# Fitting an antibody Fv to a charged face of an FMN reductase-like domain

This site asks a binder to pair with a mosaic of acidic and basic side chains while also covering the nonpolar patches between them. Burying a charge costs hydration, and burying a hydrocarbon pays only if it fits. The target is an NADPH-dependent FMN reductase-like domain-containing protein from Actinomycetes.

Target sequence: MLMLVGSLRAGSWTRELVDTVPGLLPAGVEATAYDGLGDLPHYDQDLDGDAAPASVLAFREALRSADALVVATPEYNGSIPGVLKNAIDWASRPRGAAPIDGLPAAVLSVSPSPRGAQWAREDLVKVLRVAGAQPLEDALGVATVHEAVVDGAITDADVEAALRLLVGRLVAAGRERQAA

Starting Fv: VH: EVKLHQSGAELVNPGASVKISCKAPGYLSLFYETEWVKQRPGHGLEWIGEILPIRGIANYNEKFKDKATFTADTSSNTAYMQLSSLTSDDSAVYYCAKIIFRYWGQGTTVTVSS VL: DIELTQSPSSMYASLGERVTITCKASQDIFDRLNWFQQKPGKSPKTLIYHTDMLKDGVPSRFSGSGSGQDYSLIISSLEFEDMGIYYCLQLGYDHNTFGGGTKLELK

Predicted complex (target, then binder):
């Protein structure tokens, strides 16, 4: 399981929530946060070939090795952050053989506001589907996230239950994909 | 395959209140906003508002903010809409919906006697 | 509030005909538009979300398009089961708004 966090900032609430995911997984399921999104160049078709940048090749290899994705986002300007969109642009290529093709994805959005980043959540589901991933229909929004995760622990029982359900469904989807 | 189950039809007097329930499957009850929609006989659909069950607050259409009150009970996987001070204009079918209107309840008919 | 104007308000069409229903917003709604079908006595059924995303299980003869203020639902070849009332819904702002509906009847 590979985890993409749409914030580069250390200590972001998006990062803090995603860091709780490994503790929610069944035995034998590993989760790895991808730390290199900030190292990806802006997508440029002229760079996308046999000599693609090392950061892009490493990212694509991480995706090819993954059985499932967790993609977490804040909301910037009513949508997903540019760094996350850029990563998905690289992940969706080469067309017909992209590392993101058919990959099950769980979407979660976080916000300090009451809406839980609804528009970013919906945009991310669409972007992942168009890019060739298989996002779960069950996307999770976490409103007032600063009250739900404190000192690296989920303090709200409903948030913990929802996240367990989401990752459990993602693990099942990943196993089903491999069995096909 | 996803089924939202709403409470049954209501016949009520003017000035009374009614509380409509919307039960979701347990795995959905914590996900997404629960949306509420009104449809008077022979009329179109009208958005009443929404509630995000996890840590969110209700967001009301201004037209309904003094009419409708949303609550959610996460332990029973049920969202509620209470309609107050009922008049004949409140006679309608009321729907709930989830996952950004991708799944709908069967509707609850409220009839306010004259 | 955002107003959605659907056109036409009602129409007759023949089996196999290409049908286009439009929804015009009073301002930009940033592609955040859904389409629904409602048959008499039934709940609305979602066809299209986010302008052009076909909901799973909806026949491929349905498609959506548009941007900015102007959106369309297209039925490429009308079938008997497609009769009913069609609604658009915008979700581009804090408050959501339905269009007035388009009644589609067999000619």
């Amino acid at each position: 399981m590979l985890m993409l966090v749409g914030s580069l900032r250390a200590g972001s609430w998006t990062r803090e929530l995603v860091d709780t995911v490994p503790g929610l997984l069944p035995a034998g399921v590993e989760a790895t946060a991808y730390d290199g999104l900030g190292d990806l160049p802006h997508y440029d078709q002229d760079l996308d070939g046999d000599a693609a940048p090392a950061s892009v090749l490493a990212f694509r290899e991480a995706l090819r090795s993954a059985d499932a994705l967790v993609v977490a986002t804040p909301e910037y300007n009513g949508s997903i952050p540019g760094v996350l969109k850029n990563a998905i642009d690289w992940a969706s290529r080469p067309r017909g053989a992209a590392p993101i093709d058919g990959l099950p994805a769980a979407v979660l959005s976080v916000s300090p506001s009451p809406r839980g980043a609804q528009w970013a959540r919906e945009d991310l589901v669409k972007v992942l589907r168009v890019a060739g991933a298989q996002p779960l229909e069950d996307a999770l929004g976490v409103a007032t996230v600063h009250e739900a995760v404190v000192d690296g622990a989920i303090t709200d029982a409903d948030v913990e239950a929802a996240l367990r359900l989401l990752v459990g469904r993602l693990v099942a989807a990943g196993r089903e994909r491999q069995a096909a | 395959e996803v089924k939202l189950h709403q409470s049954g039809a209501e016949l009520v007097n003017p000035g009374a209140s009614v509380k409509i329930s919307c039960k979701a499957p347990g795995y959905l009850s914590l996900f997404y906003e629960t949306e509420w929609v009104k449809q008077r006989p022979g009329h179109g659909l009208e958005w009443i508002g929404e509630i995000l069950p996890i840590r969110g607050i209700a967001n009301y259409n201004e037209k309904f903010k003094d009419k409708a009150t949303f609550t959610a009970d996460t332990s029973s996987n049920t969202a509620y809409m209470q309609l107050s001070s009922l008049t004949s204009d409140d006679s309608a079918v009321y729907y709930c919906a989830k996952i950004i209107f991708r799944y709908w309840g069967q509707g609850t008919t409220v009839t306010v006697s004259s | 509030d955002i107003e959605l104007t659907q056109s036409p308000s009602s129409m007759y069409a023949s089996l196999g005909e290409r049908v286009t229903i439009t929804c015009k917003a009073s301002q930009d709604i940033f592609d955040r538009l859904n389409w629904f079908q409602q048959k008499p006595g039934k709940s609305p059924k979602t066809l299209i979300y986010h302008t052009d995303m076909l909901k799973d299980g909806v026949p491929s003869r349905f498609s959506g398009s548009g941007s900015g203020q102007d959106y369309s639902l297209i039925i490429s070849s009308l079938e008997f089961e497609d009769m009913g009332i069609y609604y658009c819904l915008q979700l581009g702002y804090d408050h959501n708004t339905f269009g007035g509906g388009t009644k589609l009847e067999l000619k």

Every structure and outcome here is computed, a presumably reasonable guess that no measurement has checked. Numbering is sequential along each chain. Binder residues are labelled VH or VL, and unlabelled residues belong to the target. The starting Fv is the first lead.

## 1. VH E33P and VH I100F

The predicted binding call for VH E33P with VH I100F is a large loss. In the lead, VH E33 in CDR-H1 hydrogen-bonds to Q118 and forms a salt bridge with R121, while VH I100 in CDR-H3 rests against Q118 and E122. The variant cannot be placed reliably on the target. Proline may strain the backbone, or phenylalanine may crowd the target helix, but the two effects cannot be separated.

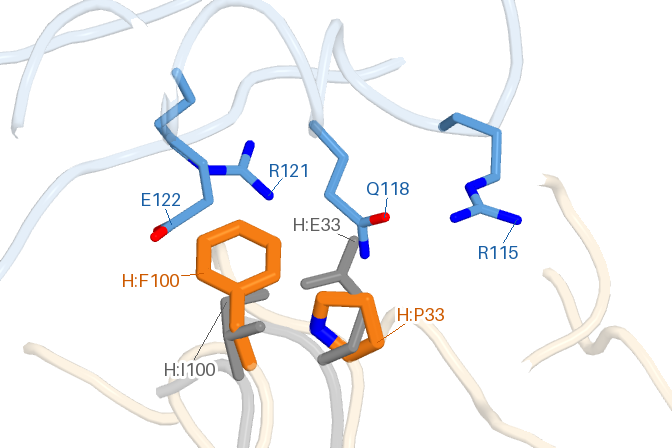
VH E33P and VH I100F overlaid on the earlier pose near R115, Q118, R121 and E122, with old side chains gray, new ones orange and target residues blue. The close-ups each come from a single predicted structure, whose polar contacts are dashed; only those that persist from model to model count as bonds in the text.

## 2. VH I100V

For the VH I100V variant, the modelled strength of binding grows. Valine, one carbon smaller, still lies against E122 but draws away from Q118, and VH I54 gains contact with V159. A compact side chain may let the loops settle more comfortably. This variant becomes the current lead.

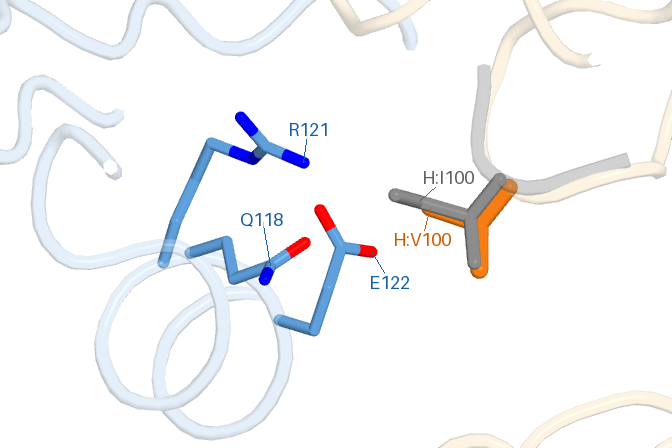
VH I100V beside Q118, R121 and E122.

## 3. VH Y32Q and VH R55T

VH Y32Q and VH R55T together likely make a far poorer binder than the current lead. VH Y32 packs against R121, D138 and A139 and hydrogen-bonds to the backbone of E137 and A139. Glutamine keeps only the A139 bond. In CDR-H2, VH R55 forms salt bridges with E147 and D156 and hydrogen bonds with T144 and the A143 backbone, whereas the short, neutral threonine merely rests on A143. Either loss could be responsible, and both swaps are dropped.

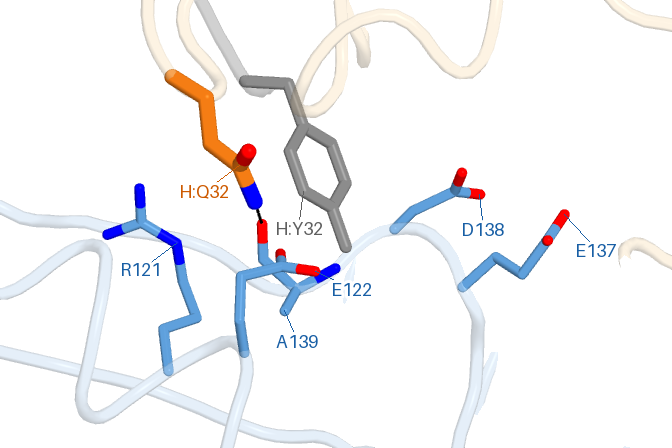
VH Y32Q among R121, E122, E137, D138 and A139.

## 4. VH R102E and VL G92L

What VH R102E with VL G92L produces is much weaker predicted binding. In the lead, VH R102 in CDR-H3 pairs with E122, and VL G92 in CDR-L3 grazes W119. The variant has no dependable pose. Placing one carboxylate opposite another plausibly causes repulsion, although leucine might also crowd the space around the glycine.

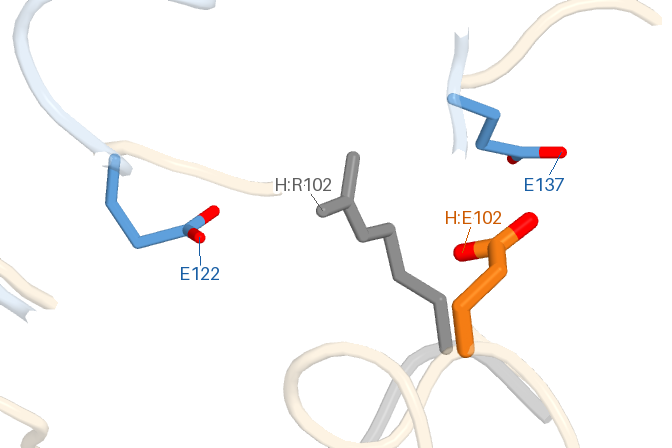
VH R102E overlaid on the earlier pose near E122 and E137.

## 5. VH E33F

The computed call for VH E33F is a loss. The ring gives up the salt bridge to R121 and lies against P114 and R115. Nearby, VH F31 trades L166 for D158 and V159, and VH L30 leaves A161 and A162. In this setting the new packing apparently fails to repay what is lost, and the lead is unchanged.

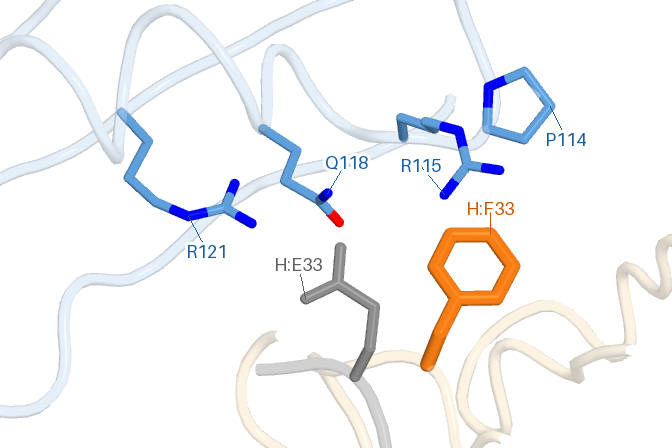
VH E33F near P114, R115, Q118 and R121.

## 6. VH Y27F and VH Y103F

With VH Y27F and VH Y103F, the expected strength of binding shrinks. Each swap removes a hydroxyl. VH F27 still packs against R169, but VH F103 loses the tyrosine's hydrogen bond to E137 and scarcely reaches it. VH Y32 also exchanges its bond to the E137 backbone for one to E122. The weakened hold on E137 is a plausible cause, though neither swap is tested alone.

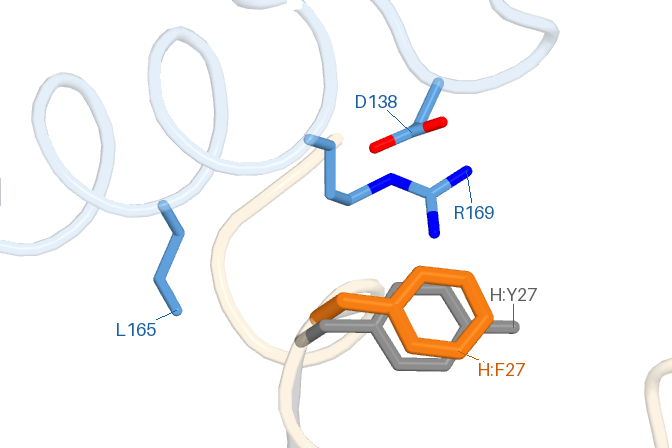
VH Y27F near D138, L165 and R169.

## 7. VH S29W and VH E33F

The Fv with VH S29W and VH E33F is likely a far better binder than the current lead. VH S29 has no lasting target contact, and its replacement only brushes D138. VH F33 again gives up R121 and packs against R115. The pose shifts: VH Y27 leaves R169 to hydrogen-bond with both the side chain and backbone of D158, while VH L30 leaves A161 and A162.

Since VH E33F alone is unfavourable on the same lead, adding the tryptophan makes the difference, perhaps by reshaping CDR-H1. Whether it would help without VH F33 is untested. Both swaps are carried forward.

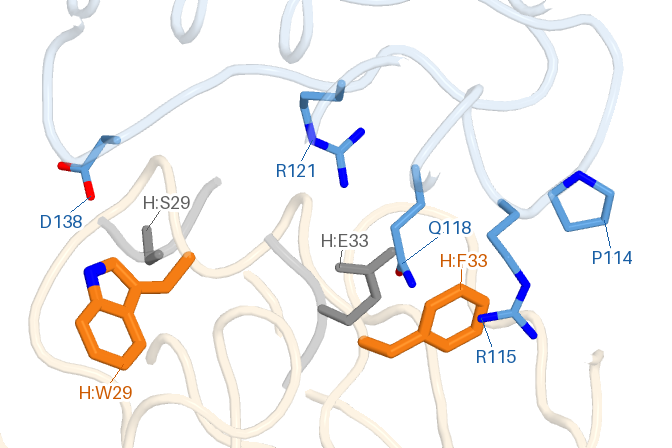
VH S29W and VH E33F with P114, R115, Q118, R121 and D138.

## 8. VH L28A and VH V100Q

VH L28A with VH V100Q produces much weaker modelled binding. VH L28 packs against D138 and A162, whereas alanine hardly reaches D138. VH Q100 contacts Q118 and E122, as valine does in this pose, but the neighbouring VH R102 loses its salt bridge to E122, which VL R32 picks up. Lost nonpolar packing and a disturbed charge network may both contribute. Neither swap is kept.

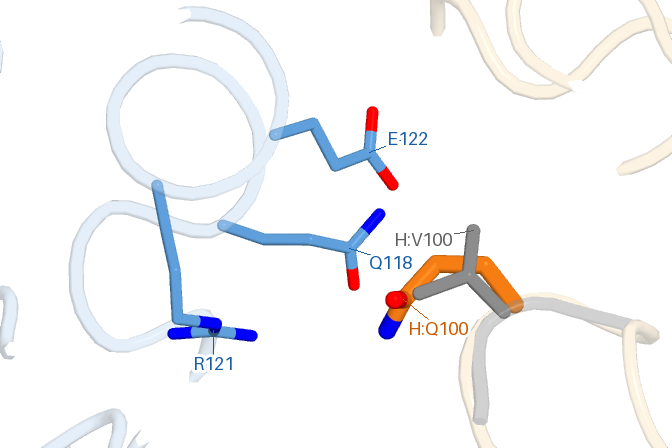
VH V100Q beside Q118, R121 and E122.

## 9. VH I99K and VL Y49W

The predicted call for VH I99K with VL Y49W is a gain. VH I99 makes no consistent contact in the current lead, but lysine reaches an acidic target loop, pairing with D138 and hydrogen-bonding to the E137 backbone. At framework position VL 49, tyrosine's hydrogen bond to R129 gives way to a broader ring lying against V125 and K126. Both changes make chemical sense, so the credit stays with the pair, and both enter the lead.

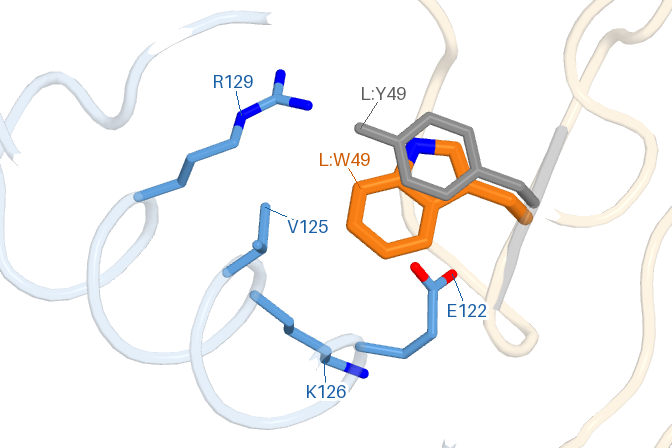
VL Y49W near E122, V125, K126 and R129.

## 10. VH W29G and VL W49Y

For the variant with VH W29G and VL W49Y, computed binding strength shrinks sharply. VH G29 loses the light touch on D138, and VH Y27 lets go of D158. The restored VL Y49 only skims E122 and R129, without the tryptophan's packing on V125 and K126. This fits the idea that VH W29 supports the shape of CDR-H1, although the VL swap may share the cost. The lead keeps both tryptophans.

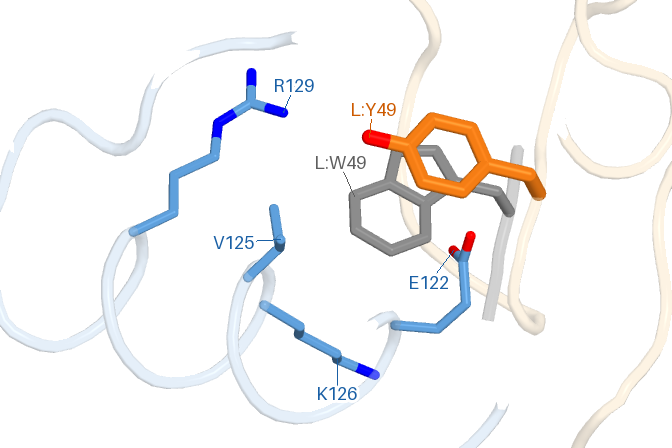
VL W49Y near E122, V125, K126 and R129.

## 11. VH Y32W

VH Y32W likely leaves the binder on par with the current lead. The hydrogen bond to the A139 backbone is replaced by packing against R121 and A139, and VH K99 loses its bond to the E137 backbone. Extra aromatic contact seems to offset the polar losses. The lead retains tyrosine.

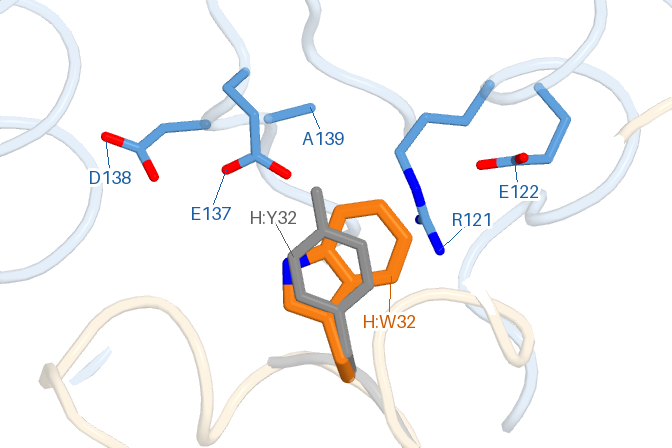
VH Y32W among R121, E122, E137, D138 and A139.

## 12. VH F31L and VH L52G

What VH F31L with VH L52G produces is far weaker expected binding. VH F31 spans L140, D158, V159 and A162, but leucine reaches only L140 and A162. Glycine at VH 52 removes faint contacts with P114 and A143, and VH R55 also loses its hold on A143. Both swaps remove nonpolar bulk, and this round alone cannot apportion the cost.

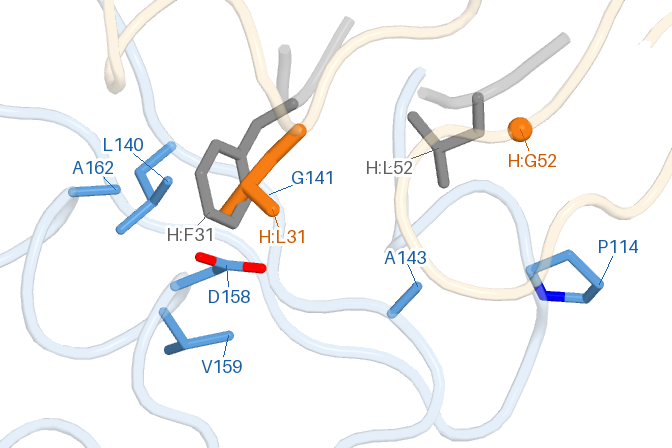
VH F31L and VH L52G with P114, L140, A143, D158, V159 and A162.

## 13. VH E50W

The modelled call for VH E50W is essentially no change. VH E50 in CDR-H2 forms a salt bridge with R115, whereas tryptophan just skirts P114 and R115. Meanwhile, VH F33 gains contact with P114, and the VL D94 backbone hydrogen-bonds to R115. These contacts may compensate for the missing ion pair. The glutamate stays.

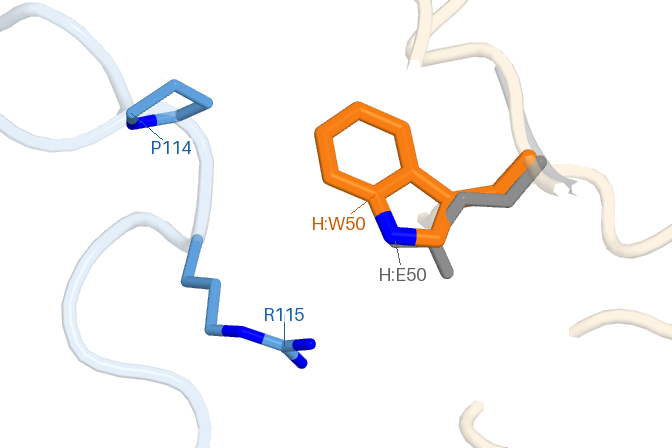
VH E50W beside P114 and R115.

## 14. VH F31L

For VH F31L alone, the predicted strength of binding falls steeply. Leucine again keeps L140 and A162 but misses D158 and V159, and VH L28 loses L166. This swap is thus enough to cause a large loss without VH L52G. Hydrophobicity alone seems insufficient here, probably because the patch needs the reach of a flat ring. The swap is dropped.

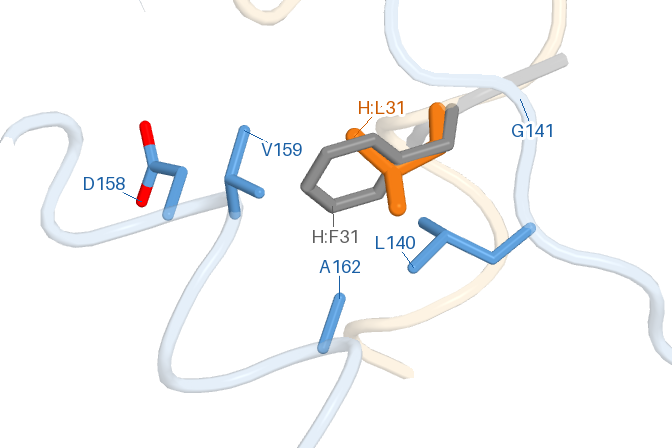
VH F31L against L140, G141, D158, V159 and A162.

## What the site asks of a binder

The best design is the lead from round 9, carrying VH S29W, VH E33F, VH I99K, VH I100V and VL Y49W. Its interface is modelled with confidence, and it is predicted to bind far better than the starting Fv.

Final Fv: VH: EVKLHQSGAELVNPGASVKISCKAPGYLWLFYFTEWVKQRPGHGLEWIGEILPIRGIANYNEKFKDKATFTADTSSNTAYMQLSSLTSDDSAVYYCAKKVFRYWGQGTTVTVSS VL: DIELTQSPSSMYASLGERVTITCKASQDIFDRLNWFQQKPGKSPKTLIWHTDMLKDGVPSRFSGSGSGQDYSLIISSLEFEDMGIYYCLQLGYDHNTFGGGTKLELK

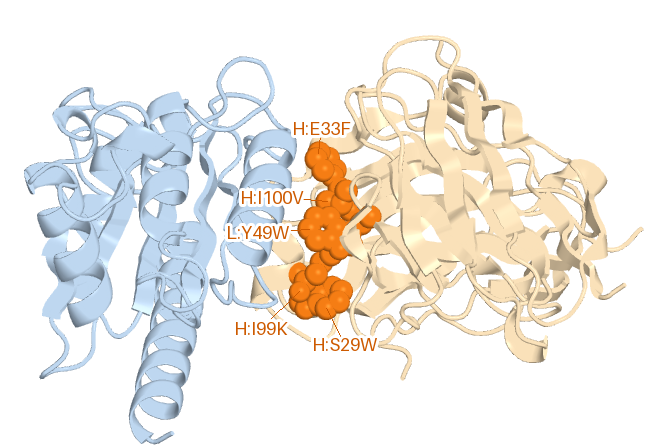
The whole final complex, with the target pale blue, the binder pale orange and side chains that differ from the start shown as orange spheres.

The clearest predicted preferences are phenylalanine at VH 31, covering the patch around L140, V159 and A162, and a compact valine at VH 100. The predictions also favor VH W29 together with VH F33, in a pose where VH Y27 bonds to D158 and VH L28 packs against A162, L165 and L166. Either tyrosine or tryptophan serves at VH 32.

On evidence from paired swaps, they favor positive side chains at VH 55, 99 and 102, facing D156, D138 and E122, a hydroxyl at VH 103 for E137, and tryptophan at VL 49 over V125 and K126. The VH E50 salt bridge appears replaceable.

The modelled outcomes argue against trimming VH F31 or introducing VH F33 alone. Less certainly, they discourage shrinking VH L28 or VH W29, proline at VH 33, larger residues at VH 100 and an acid facing E122.